The target is the sterol-binding domain protein from Thermotogae.

Target sequence: MTVREAVCKIKSLRAERLSEISGTYMFFIAGGEPSKFAVEILDGRLEVYEEDKPSDCSISTDLETFEGIVGGAVNPFAAFMSGKLKISGDLTFAMKLNKLLGGE

Starting minibinder sequence: MEEYERIIELVKRKYSNPLAAEVVEFVFEDAGGSDAKAAADLGGFIRFHEKNPGVFKDVTDEVVEALKFAEEIMKKLANQ

The predicted pose of the binder on its target:
């Protein structure tokens, strides 16, 4: 699964929940293509930028962990606690993103 | 079950920063009803913040105190 395919899946599966989230998230995915990208969520719209952007929250992980999180096989909080997922910035924004990705 | 809701409400009443209760609630949801897992995850978050104080910009001393308060409760429940 490419990063672009993962983003499209998120857009299609969680459209209603995108309207409940706002913020800019910077991702660094070791082994990803692209290996870095920003996701901007505003008014239920998600935009992807392949350059560095000022962000509310930064997320660093490897491709395997990222694919696992998006596919539902990896618990994002468990990955964070084990060091496989590194998060910095505003925790409030990180927790909102987790609700989008982790499901209910 | 009802105990988790009471703990979250107590945190909301005791700590004015809304992030305090939000983090506690998030940990409880992730723990899936396991008192021991909830206590361990709260402690892990507290230790992470202590080792990395600049990482989460919106985590204040009040939020940390709330997590310690909840951790102590969950440790007691896990020992029953």

Every structure and binding change described here is a computational prediction rather than an experimental observation.

The binder variant Asp58→Thr is set against the starting design, and its predicted binding is inferior. Asp58 lies in a binder loop, where it rests against target Asp90 and Leu91 and hydrogen-bonds to the backbone of Leu91 and Thr92, as well as to the Thr92 side chain. With threonine, the binder cannot be placed reliably. A carboxylate can accept several hydrogen bonds at once, which a shorter side chain with one hydroxyl probably cannot match. Those bonds seem to outweigh the cost of sitting near the negative charge of target Asp90. The starting sequence remains the working design, the one on which further substitutions are made.

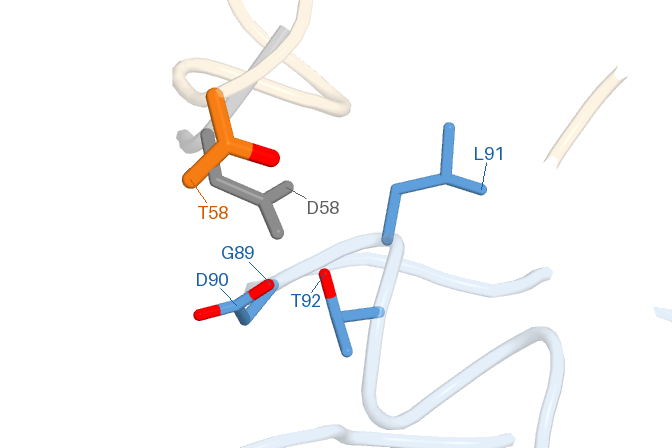
Binder Asp58→Thr beside target Gly89, Asp90, Leu91 and Thr92, with the old side chain in gray, the new one in orange and target residues in blue. The close-ups each come from a single predicted structure, whose polar contacts are dashed; the text goes by what most predictions agree on, which may be fewer bonds.

Carrying Phe26→Leu and Val59→Glu, the binder is predicted to be severely impaired relative to the working design. Phe26, on helix 2, lies against target Phe77, Met95 and Asn98, while Val59, in the loop, touches target Leu91. No dependable complex emerges for the variant. Leucine offers less surface than an aromatic ring, and glutamate brings a charge to a nonpolar contact, so either could be responsible.

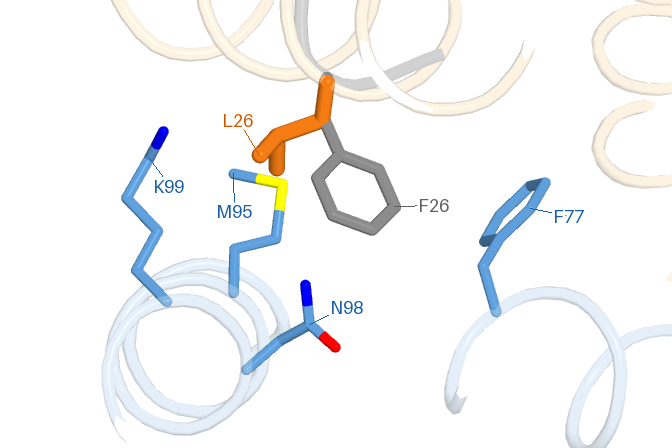
Binder Phe26→Leu, overlaid on the earlier design's pose, with target Phe77, Met95, Asn98 and Lys99.

Here Gly44→Ile and Phe56→Lys are examined together. Modelled binding is greatly diminished. Gly44, on helix 3, only grazes target Met81, whereas Phe56 reaches from the loop to a hydrophobic cluster of target Phe80, Ile87 and Leu91. The new contacts are uncertain, but putting a charged lysine among those residues is a plausible penalty. Isoleucine may also crowd a place that held no side chain.

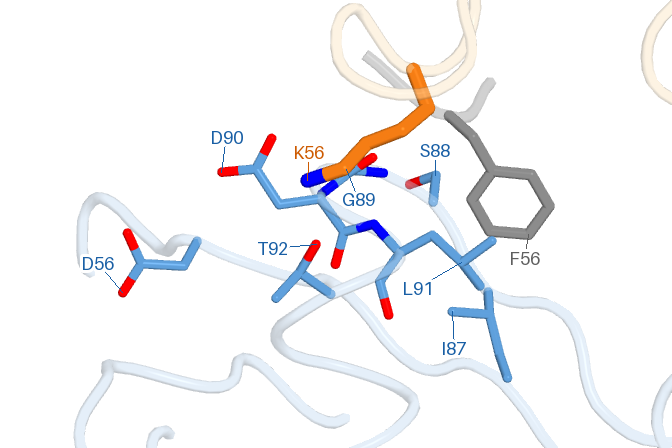
Binder Phe56→Lys, overlaid on the earlier design's pose, with target residues including Ile87, Gly89 and Leu91.

The design with Val23→Leu and Phe45→Tyr is compared with the working design, and its computed binding is far inferior. Val23, on helix 2, meets target Met95, and Phe45, on helix 3, meets target Phe80 and Leu91. The variant has no well-defined position on the target. Both substitutions add bulk, and tyrosine brings a hydroxyl that may find no partner in these oily surroundings, although the two effects cannot be separated.

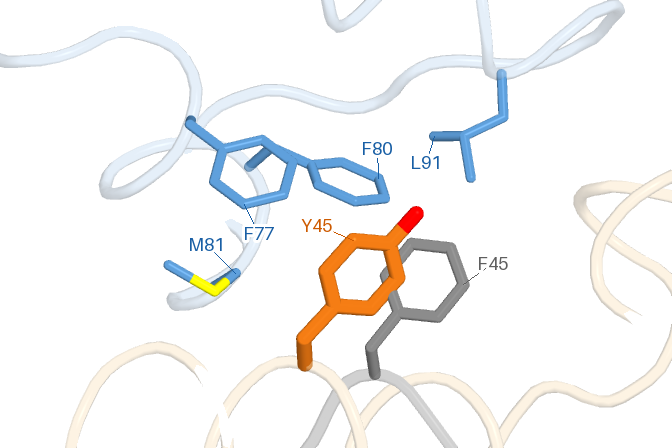
Binder Phe45→Tyr with target Phe77, Phe80, Met81 and Leu91.

With Leu19→Tyr, the binder is impaired in predicted binding. Leu19, on helix 2, sits against target Thr92. Where the tyrosine would go is unresolved, but a long, rigid ring may fit this spot less well than a compact aliphatic group. The working design is still the starting sequence.

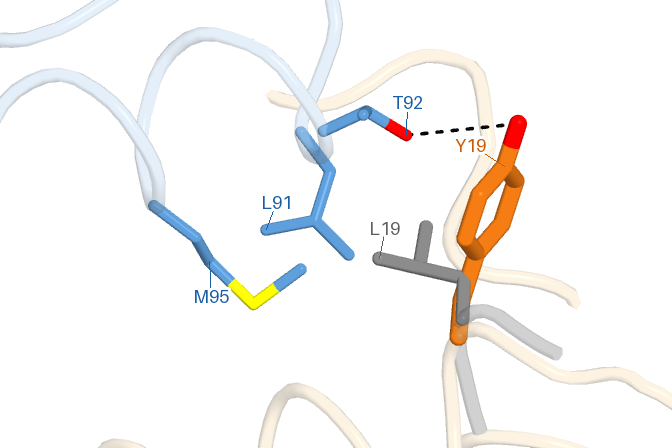
Binder Leu19→Tyr with target Leu91, Thr92 and Met95.

Consider Glu22→Asp. Predicted binding is enhanced by it. Glu22, on helix 2, only brushes target Thr92 and Met95, but aspartate settles against Met95 and forms a salt bridge with target Lys99. Binder Glu25 gains a salt bridge to the same lysine. Meanwhile, binder Val23 loses its contact with target Met95, and binder Asp30 trades its hydrogen bond to target Asn75 for simple packing. Since the charge is unchanged, the gain likely comes from geometry, with the shorter side chain holding its carboxylate in a more useful place. Asp22 enters the working design.

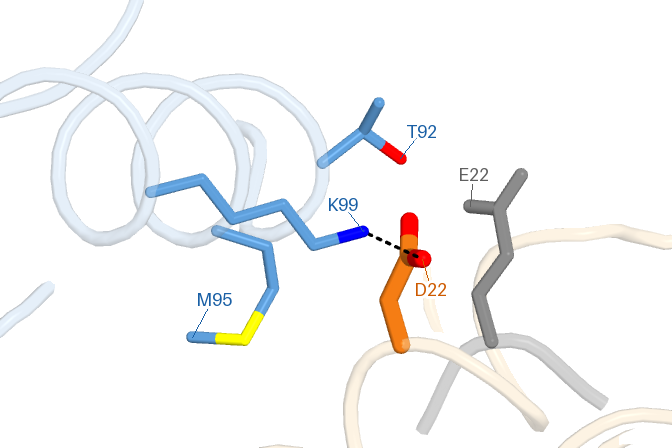
Binder Glu22→Asp with target Thr92, Met95 and Lys99.

The variant with Asp41→Leu and Phe45→Ile is set against this new working design, and its modelled binding is far poorer. Both positions are on helix 3, where Asp41 touches target Phe77 and Phe45 touches target Phe80 and Leu91. There is no trustworthy structure to show what replaces those contacts. Isoleucine branches next to the backbone and may sit awkwardly here, and the loss of aspartate may carry its own cost.

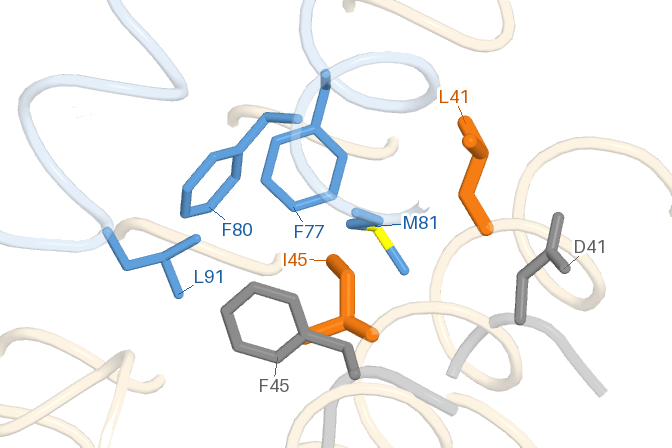
Binder Phe45→Ile and Asp41→Leu with target Phe77, Phe80, Met81 and Leu91.

Carrying Asp30→Gln and Phe45→Leu, the binder is predicted to be greatly improved over the working design. On helix 2, Asp30 merely rests against target Asn75 and Phe77, whereas glutamine hydrogen-bonds to Asn75 and keeps the Phe77 contact. Its longer, neutral side chain can both donate and accept hydrogen bonds, which suits an asparagine partner. On helix 3, position 45 shifts from target Phe80 and Leu91 to target Phe77 and Met81.

The changes spread beyond those two positions. Binder Val23 now meets target Leu91 and Met95, while binder Leu19 loses target Leu91, binder Asp22 loses target Met95, and binder Glu25 gives up its salt bridge to target Lys99. The smaller leucine may let the helices settle differently on the hydrophobic surface, but neither substitution is tested alone, so the credit belongs to the pair. Both are carried forward.

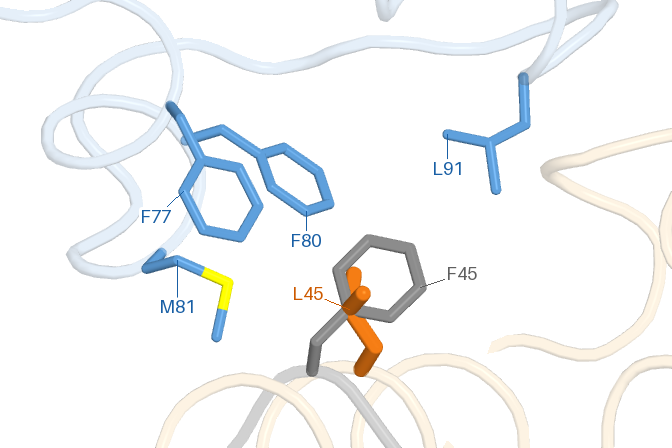
Binder Phe45→Leu with target Phe77, Phe80, Met81 and Leu91.

Here Leu45→Met and Asp58→His are examined. Computed binding is sharply diminished, and the binder's placement becomes uncertain. Methionine is more flexible than the leucine that lies against target Phe77 and Met81, and histidine is unlikely to reproduce aspartate's hydrogen bonds to target Leu91 and Thr92. The result agrees with that of Asp58→Thr, though methionine may share the blame.

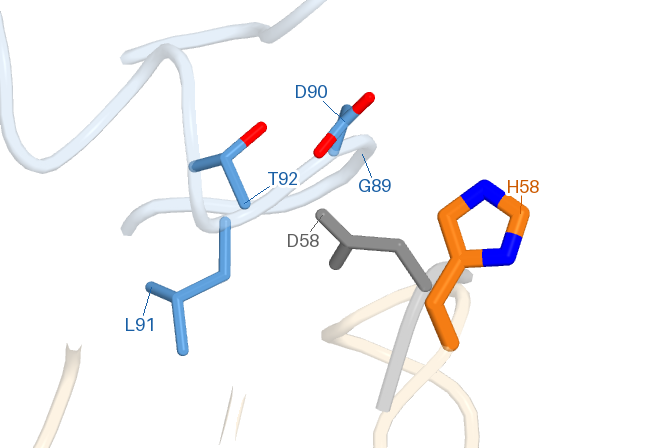
Binder Asp58→His with target Gly89, Asp90, Leu91 and Thr92.

The design with Gly44→Phe and Phe56→Met is weighed against the working design, and its predicted binding is far inferior. No convincing bound arrangement is found. Methionine keeps position 56 nonpolar but lacks the broad, flat face that phenylalanine presents to target Phe80, Ile87 and Leu91. A ring at position 44 could also collide with target Met81, which glycine scarcely reaches. As before, these two positions change together, leaving the cause open.

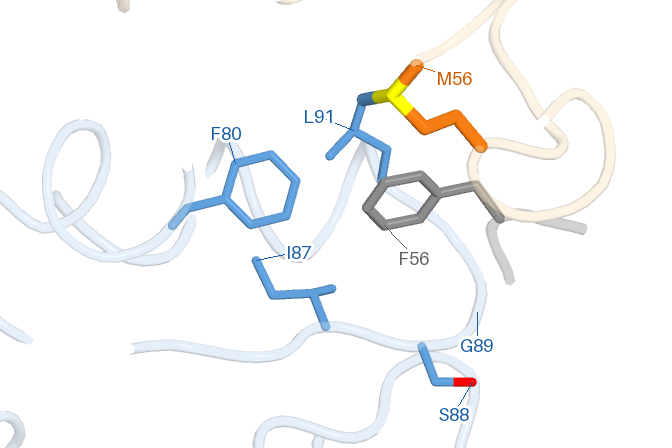
Binder Phe56→Met with target Phe80, Ile87, Ser88, Gly89 and Leu91.

Bearing Phe56→Tyr alone, the binder is severely impaired in modelled binding. This isolates position 56, where a single added hydroxyl is enough to leave the complex poorly defined. The site formed by target Phe80, Ile87 and Leu91 probably demands both a close fit and a nonpolar ring, a reading that also fits the lysine and methionine designs.

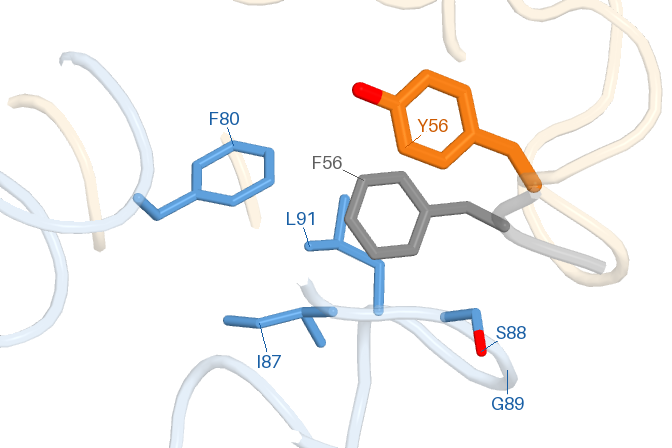
Binder Phe56→Tyr, overlaid on the earlier design's pose, with target Phe80, Ile87, Ser88, Gly89 and Leu91.

Now take Phe48→Met. Predicted binding is diminished by it. Phe48, on helix 3, lies against target Phe80. Methionine keeps that contact and adds target Met81, while binder Leu45 moves from target Phe77 to Phe80. Reaching another residue is thus no guarantee of a better interface. The pairing of two aromatic rings, or the earlier seating of Leu45, may be worth more, and Phe48 stays.

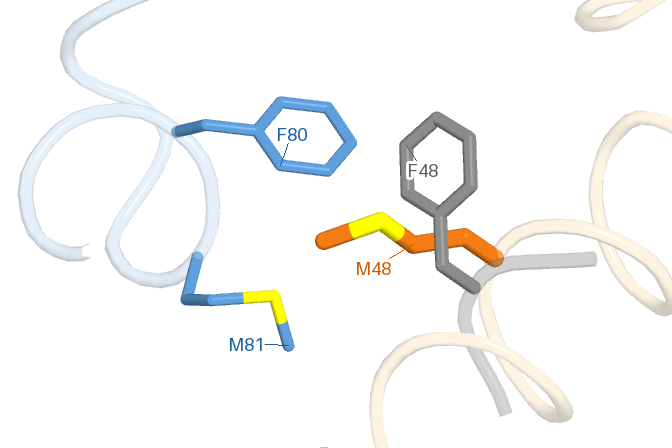
Binder Phe48→Met with target Phe80 and Met81.

The Phe26→Arg variant is set against the working design, and its computed binding is far weaker. In the working design, Phe26 covers target Phe77 and Met95, but the arginine cannot be located with any certainty. It would bring a positive charge to a nonpolar patch near target Lys99, which is also positive. Together with the earlier pair containing Phe26→Leu, this suggests a preference for a large aromatic side chain.

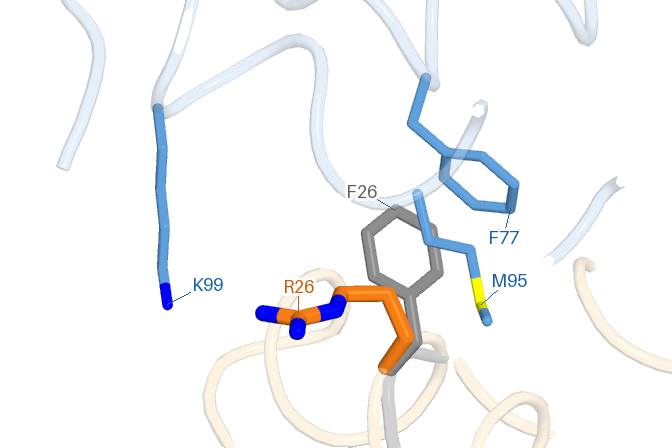
Binder Phe26→Arg, overlaid on the earlier design's pose, with target Phe77, Met95 and Lys99.

Carrying Met1→Ser, the binder is improved in predicted binding relative to the working design. This residue is in the loop at the binder's amino terminus, and neither methionine nor serine makes a lasting contact with the target. The contacts do not explain the gain. Ser1 joins the working design.

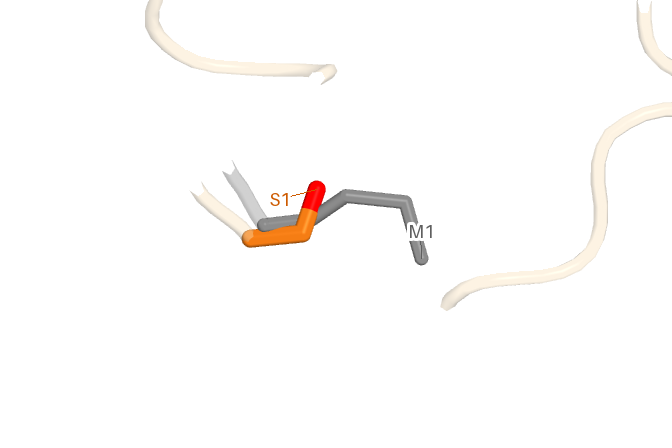
Binder Met1→Ser, with no target residue near enough to be drawn.

Here Asp41→Met is examined. Modelled binding is reduced by it. Like aspartate, methionine at this helix 3 position touches target Phe77, but binder Leu45, one turn along, loses its contact with target Met81. A nonpolar side chain looks a natural partner for a phenyl ring, yet it reaches nothing new and may disturb its neighbour's packing. Asp41 is retained.

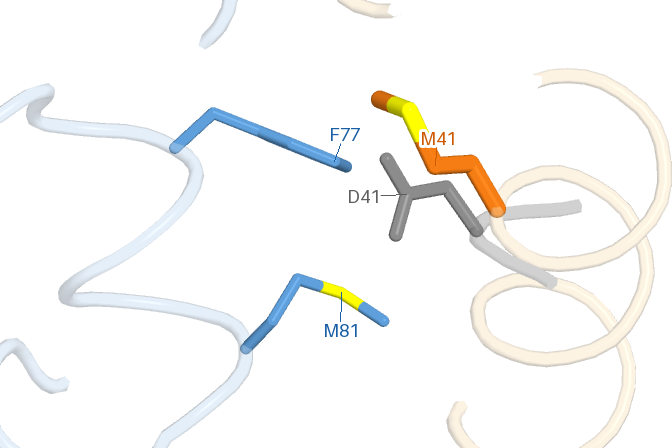
Binder Asp41→Met with target Phe77 and Met81.

The Asp41→Tyr variant is compared with the working design, and its predicted binding is inferior. Tyrosine also keeps the contact with target Phe77, and again binder Leu45 parts from target Met81. Two quite different side chains giving the same result suggests that extra bulk, or the loss of the charge, is unfavourable here. The earlier pair containing Asp41→Leu is consistent with this.

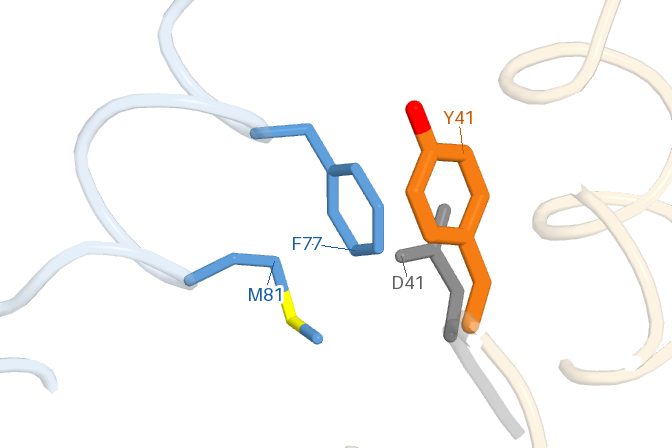
Binder Asp41→Tyr with target Phe77 and Met81.

The best design of the series carries Met1→Ser, Glu22→Asp, Asp30→Gln and Phe45→Leu. It is predicted to bind far better than the starting design, and its interface is modelled with confidence.

Final sequence: SEEYERIIELVKRKYSNPLAADVVEFVFEQAGGSDAKAAADLGGLIRFHEKNPGVFKDVTDEVVEALKFAEEIMKKLANQ

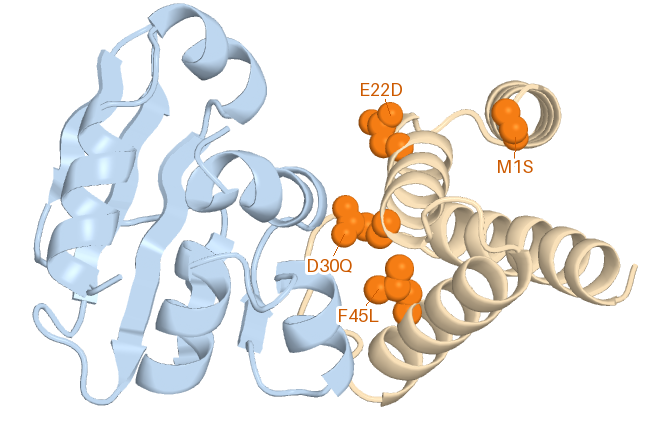
The whole final complex, with the target in pale blue, the binder in pale orange and the side chains that differ from the start as orange spheres.

For this target, the predictions favor a binder that covers the hydrophobic surface of Phe77, Phe80, Met81, Ile87, Leu91 and Met95 with closely fitted nonpolar side chains. On the binder, phenylalanine is preferred at positions 26, 48 and 56, supported by the aliphatic Val23, Leu45 and Val59, although the evidence for those three comes only from paired substitutions. Beside target Thr92, binder position 19 does better with leucine than with tyrosine.

Around that surface, the predictions favor polar groups of suitable length. The backbone of binder Val55 and Lys57 hydrogen-bonds to that of target Gly89, and binder Asp58 ties the same loop to target Leu91 and Thr92. Binder Asp22 offers a short acidic side chain to target Lys99, and binder Gln30, favored together with Leu45, offers an amide to target Asn75. Aspartate is preferred at binder position 41 and, for no evident interface reason, serine at position 1.

The binder changes to avoid, according to the predictions, are a positive charge at position 26, a hydroxyl on the ring at 56, methionine in place of the ring at 48, larger uncharged residues at 41 and loss of the carboxylate at 58. Bulk at 44 and charge at 56 or 59 are also suspect, though each appears only alongside another substitution.